# Designing a nanobody against YkuS

The target is the UPF0180 protein YkuS from Bacillota: MAKRIAVEDDLKHVQEYLRHNGYEVVPLNASTQLDTCDCCVISGVDKDVMGMQNIDTGAPVISAKGQTVEEVYRAVQERAGT

The starting nanobody, numbered sequentially along its chain: QVQLQESGGGLVQAGGSLRLSCAASGIDISRNTMAWYRQTPGKQRERIAIIGRYGLQLYVDSVKGRFTISRDDAKNTMYLQMNSLIPEDTAVYYCNLRVRVGSGYEEFWGRGTQVTVSS

The predicted pose of the binder on its target:
Amino acid sequence: MAKRIAVEDDLKHVQEYLRHNGYEVVPLNASTQLDTCDCCVISGVDKDVMGMQNIDTGAPVISAKGQTVEEVYRAVQERAGT
Amino acid sequence: QVQLQESGGGLVQAGGSLRLSCAASGIDISRNTMAWYRQTPGKQRERIAIIGRYGLQLYVDSVKGRFTISRDDAKNTMYLQMNSLIPEDTAVYYCNLRVRVGSGYEEFWGRGTQVTVSS
């Protein structure tokens, strides 16, 4: 059962890396059905976002800023219920 | 009692700007997900901007770069700054608040404010 990760459109390298590693990747925007997602990946730096519950359902939000795609991948594995 | 009141709508020419406000009472909005929706007659209400519990901002592509959602904690008010308006932005705009209740949420709506963009 593949985990569904919502990723901002600007993070193409993260999207491709996660897809290659077996995740279902969907766009993250205001129209995204966030309650169907296991985790969200954003490009920005918001205080208190790391490890926080998501906007609608409490799924984790992970910032890609300052992280390699491999570091983001590991964060997704740890927070999305691996 | 949680209440939401929109203001700032009106008539504006294409290329113009408006700022919508959503004043909240009965709850501290800084810790809750809020959003702006819009609706044109005969169509489903569309979520166009979200501000998350910790300040994350998301938009639909049709408004990204033109609209900015924000929040003023001191006034317990959410805003939508709308720039470079086009006639397709004409709609009733609704303020939305989601409050976590157990594993789900309770949802609150404003009554809406009309925005009309003339060509």

All the structures and outcomes here are computed predictions about the interface, not measurements.

1. What happens with R53L in the binder's CDR2, where the arginine only grazes the target's N54? The mutant comes out ahead in the prediction and becomes the running best. The leucine makes no lasting contact with the target, so the contacts do not explain the gain.

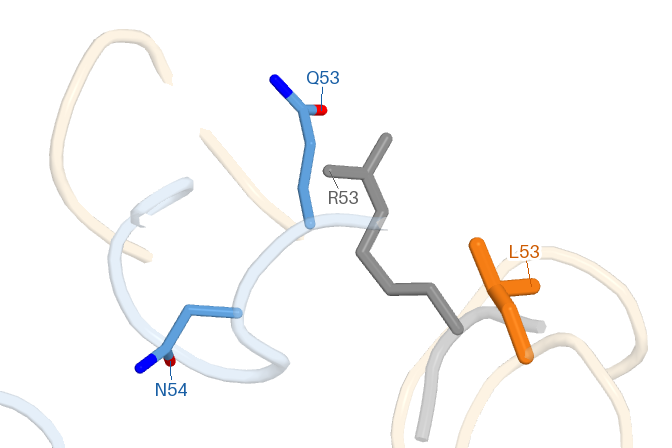
R53L near target Q53 and N54, with the old side chain in gray, the new one in orange and the target's residues in blue. Each close-up shows one of several predicted models, with close polar atoms joined by dashes; the text goes by what most predictions agree on, which may be fewer bonds.

2. Suppose we combine T33N in CDR1, L56Y in CDR2 and G102R in CDR3, where T33 brushes target I55, L56 rests against target I42 and I55, and G102 has no partner? The modelled interface improves, and all three are kept. The binder shifts, and Y56 hydrogen-bonds to target E8 while lying against I42, D48 and M52. Binder N33 settles on target I55, and binder L58 gains target A30 and M52, though Y54 loses that methionine. Tyrosine's ring and hydroxyl plausibly suit this partly greasy, partly acidic patch, but this mutant cannot apportion the credit.

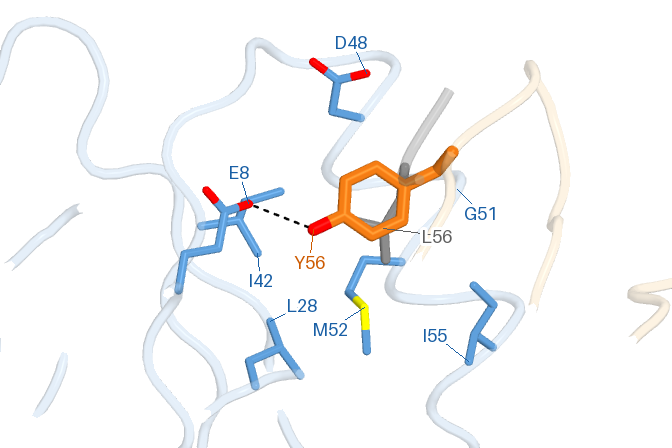
L56Y among target E8, L28, I42, D48, G51, M52 and I55.

3. What if Y56L alone reverses one of those replacements, removing the tyrosine that touches target E8, I42, D48 and M52? Predicted binding is weaker, so the tyrosine stays. In a shifted pose, leucine meets target I42, Q53 and I55 but cannot hydrogen-bond to E8, and binder L58 loses target A30 and M52. The tyrosine therefore seems both to make useful contacts and to position its neighbor.

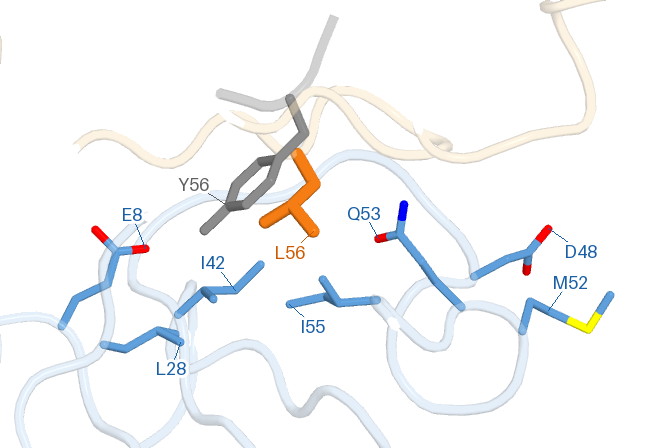
Y56L with target E8, I42, D48, M52, Q53 and I55.

4. Does G55H matter, at a CDR2 glycine with no regular target contact? Predicted affinity is higher, and this mutant is the new running best. The histidine finds no partner either, but binder L53 gains a backbone hydrogen bond to target N54. Replacing a flexible glycine may favor a loop shape that allows this bond.

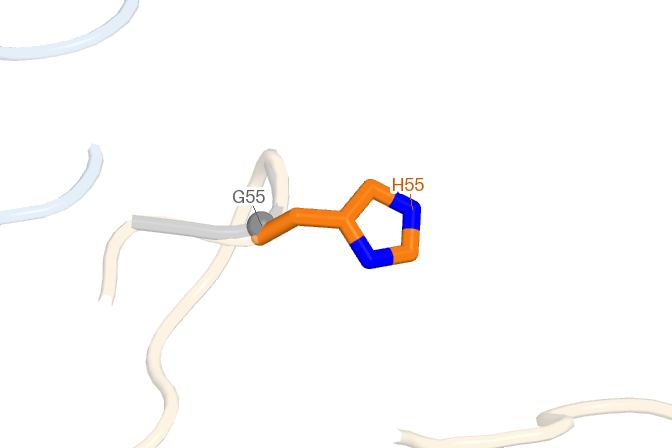
G55H, with no target residue close enough to be drawn.

5. How do Y54H in CDR2 and R100G and Y105D in CDR3 fare together, given that Y54 leans on target M50, R100 skims target T57 and Y105 has no stable contact? The mutant comes out behind in the prediction and is set aside. H54 still leans on target M50, while G100 and D105 hold nothing. So little changes at the interface that the contacts single out no cause.

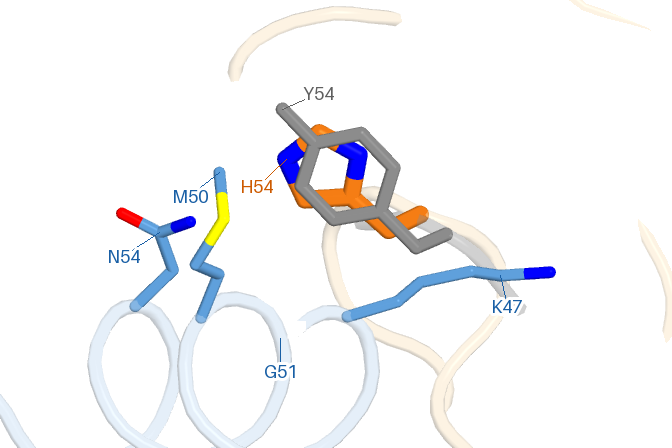
Y54H beside target K47, M50, G51 and N54.

6. Now what about N33T, Y56M and L58F? Binder N33 hydrogen-bonds to the backbone of target N54 and touches I55. Y56 bonds to target E8 and covers I42, D48, G51 and M52, while L58, also in CDR2, lies along target L28, N29, A30 and M52. The modelled interface deteriorates sharply, and nothing is kept. The prediction cannot place the binder reliably, perhaps because several well-connected side chains change at once.

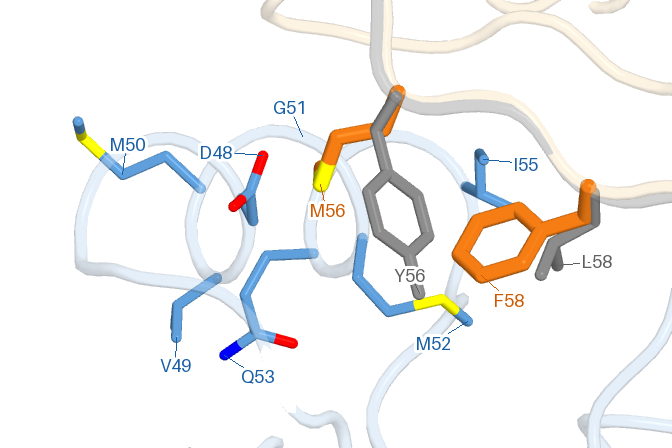
Y56M and L58F, overlaid on the earlier pose, near target D48, M50, G51, M52 and I55.

7. Binder Y59 in CDR2 hydrogen-bonds to target A30, backbone to backbone, so what does Y59I do? Predicted binding is far weaker, and the tyrosine is retained. No dependable binding arrangement emerges. Isoleucine has the same backbone groups, so the tyrosine side chain may be needed to hold this stretch of the binder in position.

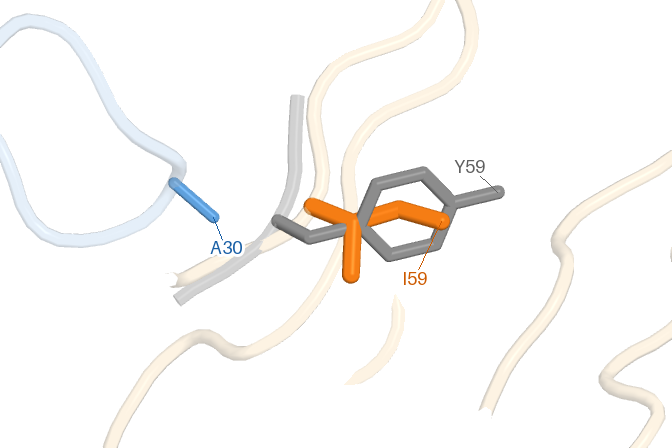
Y59I, overlaid on the earlier pose, next to target A30.

8. What follows from R100G by itself, when the arginine makes only glancing contact with target T57? The mutant falls far behind in the prediction, and R100 stays. Glycine has no lasting partner, and elsewhere binder L53 loses its backbone bond to target N54 and binder Y56 loses target G51. A more flexible CDR3 may unsettle the neighboring contacts, though that does not explain why the loss is milder in mutant 5, which also carries R100G.

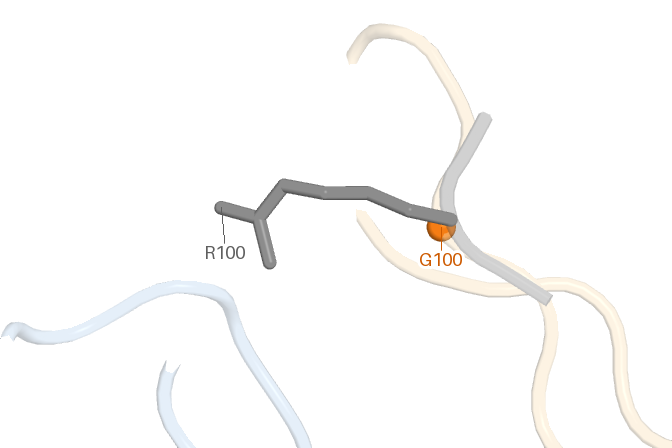
R100G, with the earlier binder overlaid on the new pose and no target residue near enough to show.

9. And if Y54H and R100G come with R31I in CDR1, where Y54 rests on target M50, and R100 and R31 lightly touch target T57 and N54 respectively? Predicted affinity is much lower, leaving the running best unchanged. H54 hydrogen-bonds to target D48, and binder R47 and R98 form salt bridges with target D56. However, I31 and G100 have no partners, binder Y56 loses target D48, and the bond from binder L53 to target N54 disappears again. The new polar contacts evidently do not offset the losses.

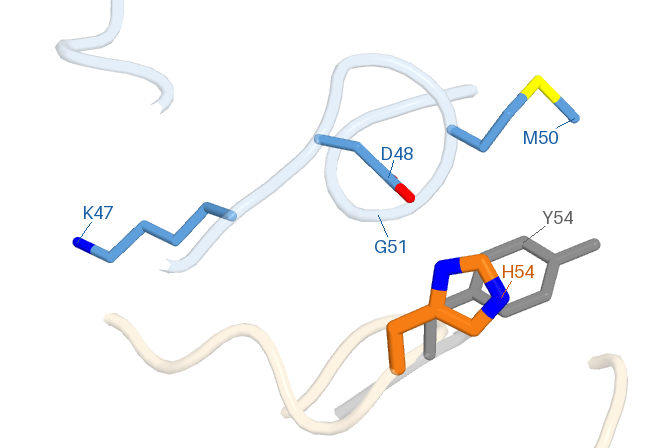
Y54H near target K47, D48, M50 and G51.

10. Where do N33I, L53R and Y56L lead, when N33 and L53 both hydrogen-bond to target N54, and Y56 spans the target patch from E8 to M52? The modelled interface deteriorates greatly, and the mutant is dropped. The binder moves, leaving I33 against target I55 and D56, R53 against target Q53, and L56 against target I42 and I55. Binder L58 loses target A30 and M52, as with Y56L alone. Giving up the hydrogen bonds to target E8 and N54 together probably contributes.

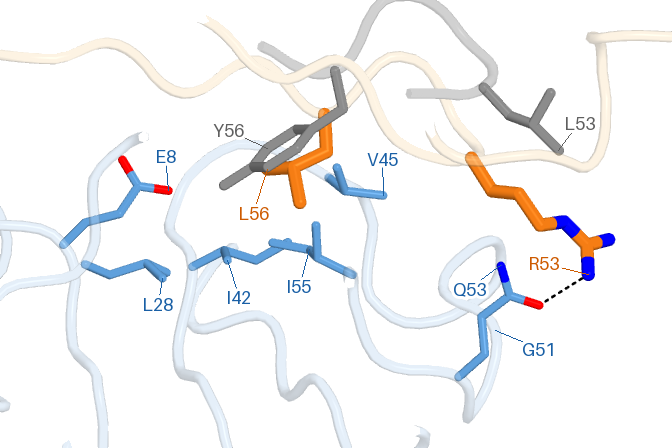
Y56L and L53R with target E8, L28, I42, V45, G51, Q53 and I55.

11. What about G52D and L53D in CDR2, along with R100Q? Binder G52 sits just within reach of target G51, N54 and I55, L53 holds target N54, and R100 brushes target T57. This mutant comes out far behind in the prediction and goes no further. D52 and Q100 make only faint contacts, D53 makes no steady one, and binder Y54 and Y56 lose target M50 and G51 respectively. The salt bridges to target D56 appear again without rescuing it. Adjacent carboxylates may be poorly suited to this largely uncharged stretch of the target.

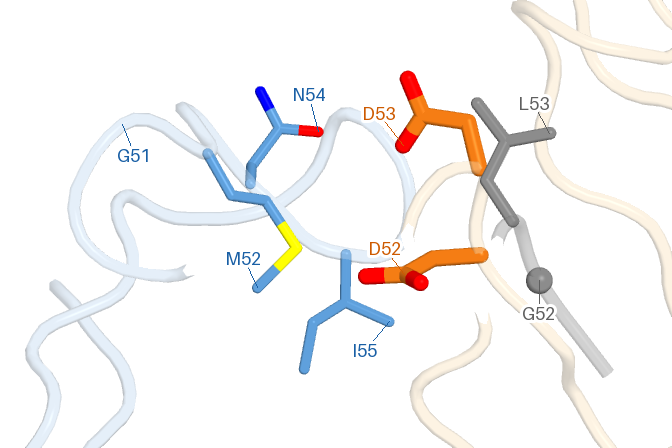
G52D and L53D facing target G51, M52, N54 and I55.

12. What results from restoring starting residues through L53R, Y56L and R102G, where L53 holds target N54, Y56 bonds to target E8 and covers the nearby patch, and R102 has no partner? Predicted binding is much weaker, so none is adopted. In the shifted pose, L56 keeps only target I42, and R53 and G102 engage nothing. Binder N33, Y54 and L58 lose target I55, M50 and M52 respectively. This fits the idea that the CDR2 residues support one another's contacts.

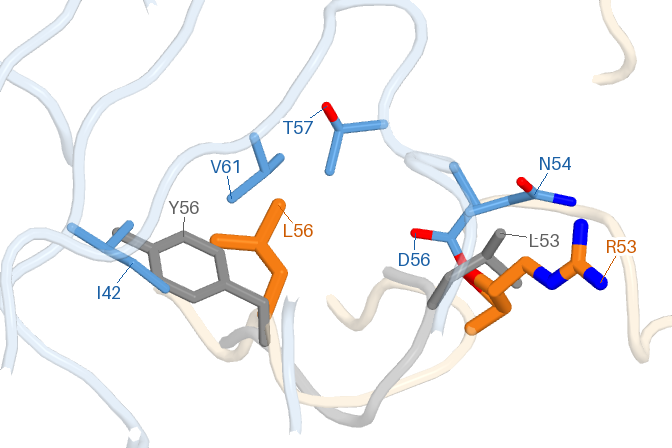
Y56L and L53R, with the earlier binder overlaid on the new pose, near target I42, N54, D56, T57 and V61.

13. How does the binder respond to N33L, G52K and Y59F, with N33 bonded to target N54, G52 close to target G51, N54 and I55, and Y59 paired with the backbone of target A30? Predicted affinity is far lower, and the running best stands. There is no trustworthy pose to inspect. Leucine lacks asparagine's amide, lysine may crowd the space at the glycine, and phenylalanine lacks tyrosine's hydroxyl, so any of them could be responsible.

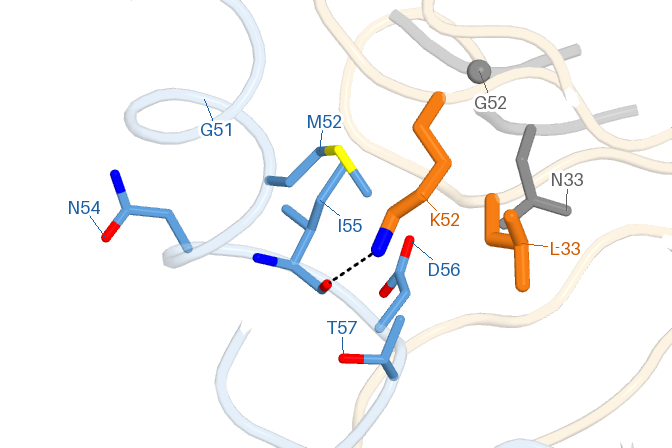
G52K and N33L near target G51, M52, N54, I55, D56 and T57.

14. What if Y54H is joined by I29D in CDR1 and V101Q in CDR3, where only Y54 has a steady partner, target M50? The modelled interface improves, and all three enter the running best. H54 now touches target K47 as well as M50, while D29 and Q101 stay off the target. Binder N33 loses target I55, and framework R47 loses a bond to the backbone of target T32. Histidine may fit this spot well, but it is never tested alone. Its earlier appearances both include R100G, which is harmful by itself in the prediction.

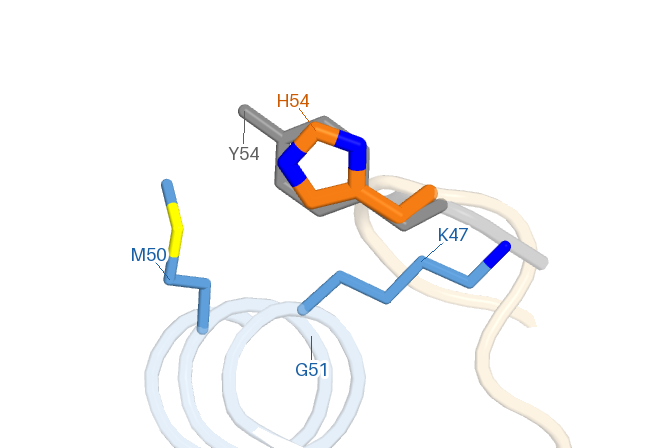
Y54H alongside target K47, M50 and G51.

15. Next, what do N33G, L53M and L58M bring, when N33 and L53 bond to target N54 and L58 lies on target L28, N29, A30 and M52? The mutant lands well behind in the prediction and is discarded. G33 only skims target N54 and I55, M53 loses its hold, and M58 keeps the leucine's partners except A30. Binder R31 moves against target N54, but the lost hydrogen bonds to that residue likely matter more.

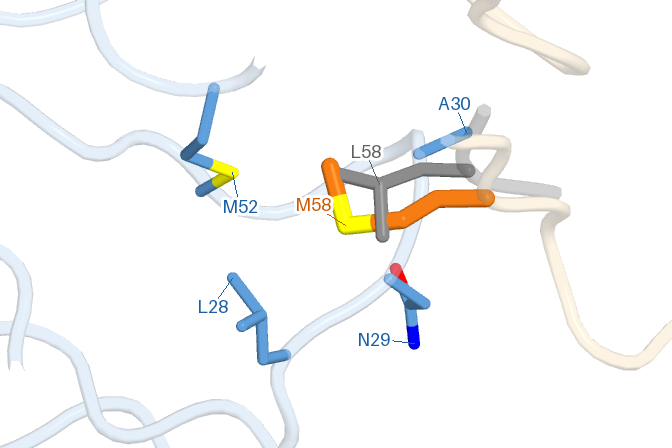
L58M against target L28, N29, A30 and M52.

16. What is the effect of L58I, Y59R and Y105K, given that L58 and Y59 meet the target around A30 and Y105 just reaches target T57? Predicted binding is far weaker, and the running best remains. The binder's position becomes uncertain, so no new contacts can be read. Y59R is a suspect, since Y59I alone is so disruptive, but the other replacements cannot be cleared.

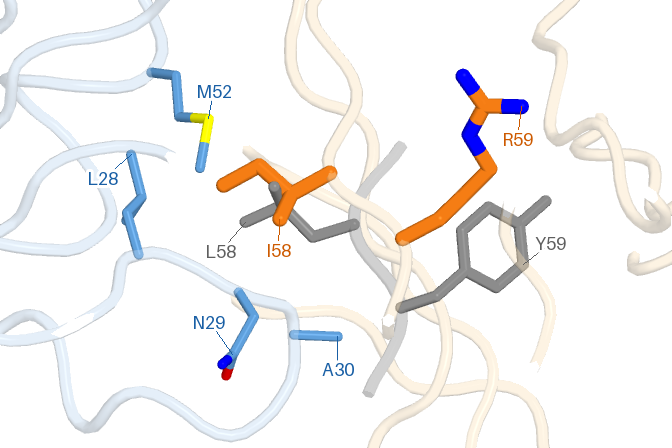
L58I and Y59R near target L28, N29, A30 and M52.

17. How does L58Y fare alone, at the leucine nestled against target L28, N29, A30 and M52? The modelled interface deteriorates severely, and the leucine is kept. The prediction settles on no credible placement. An aromatic ring may be too bulky here, which would also fit the mutant containing L58F.

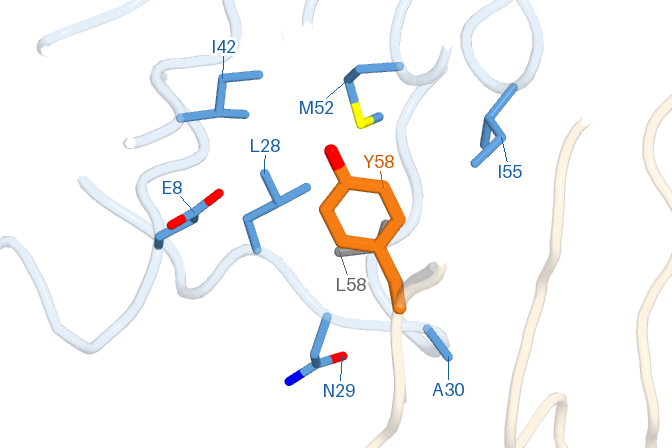
L58Y, overlaid on the earlier pose, among target E8, L28, N29, A30, I42, M52 and I55.

18. What does Y56I do, where the tyrosine bonds to target E8 and touches I42, D48, G51, M52 and I55? Predicted affinity is lower, so Y56 remains. The binder shifts, and isoleucine meets target I42, V45 and M52 with no bond to E8. Binder R31 gains a hydrogen bond to target Q53, and the contacts lost in mutant 14 return, but binder N33 and L53 lose their bonds to target N54 and binder I50 leaves target I55. As with leucine, a purely nonpolar side chain seems unable to do the tyrosine's whole job.

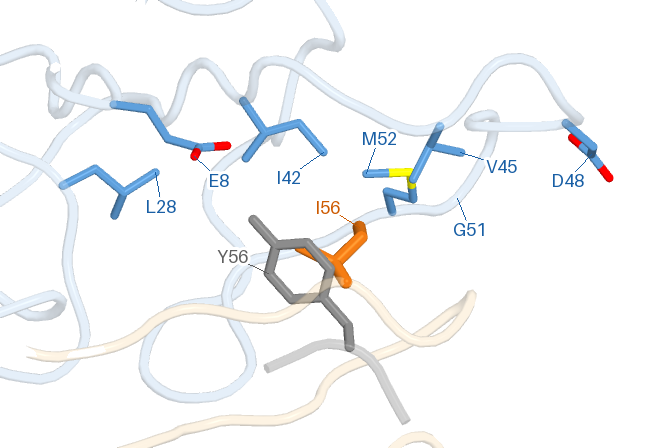
Y56I with target E8, L28, I42, V45, D48, G51 and M52.

The best design overall is mutant 14, which carries I29D, T33N, R53L, Y54H, G55H, L56Y, V101Q and G102R. It comes out far ahead of the start in the prediction, with moderate confidence in its modelled interface.

Its sequence is: QVQLQESGGGLVQAGGSLRLSCAASGIDDSRNNMAWYRQTPGKQRERIAIIGLHHYQLYVDSVKGRFTISRDDAKNTMYLQMNSLIPEDTAVYYCNLRVRQRSGYEEFWGRGTQVTVSS

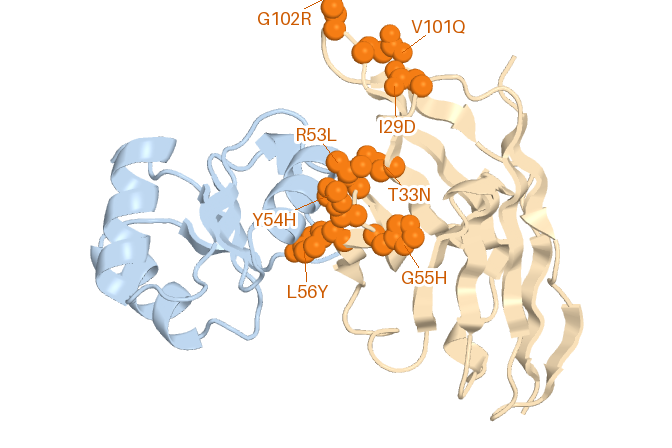
The final complex, with the target in pale blue, the binder in pale orange and the side chains that differ from the start as orange spheres.

What, then, does this target want from a binder? The predictions favor an interface centered on CDR2. Binder position 56 does best with tyrosine, whose ring covers the target around I42 and M52 while its hydroxyl can reach E8. Position 58 favors leucine against target L28, N29, A30 and M52, and position 59 favors tyrosine, with its backbone bonded to target A30. Binder R47, I50 and V60 also gather around that alanine.

The predictions further favor hydrogen bonds to target N54, made here by the side chain or backbone of binder N33 and the backbone of L53, perhaps helped by H55. Histidine at binder position 54 is accommodated beside target K47 and M50. Arginine is worth keeping at binder position 100, where it bonds to the backbone of target T57 in the final design.

They disfavor aliphatic side chains at binder position 56, aromatic ones at 58, isoleucine at 59 and glycine at 100. Charged replacements at 52 and 53 also fare poorly, although they are only tested in combination. Salt bridges to target D56 do not appear to be worth pursuing at the expense of the CDR2 contacts.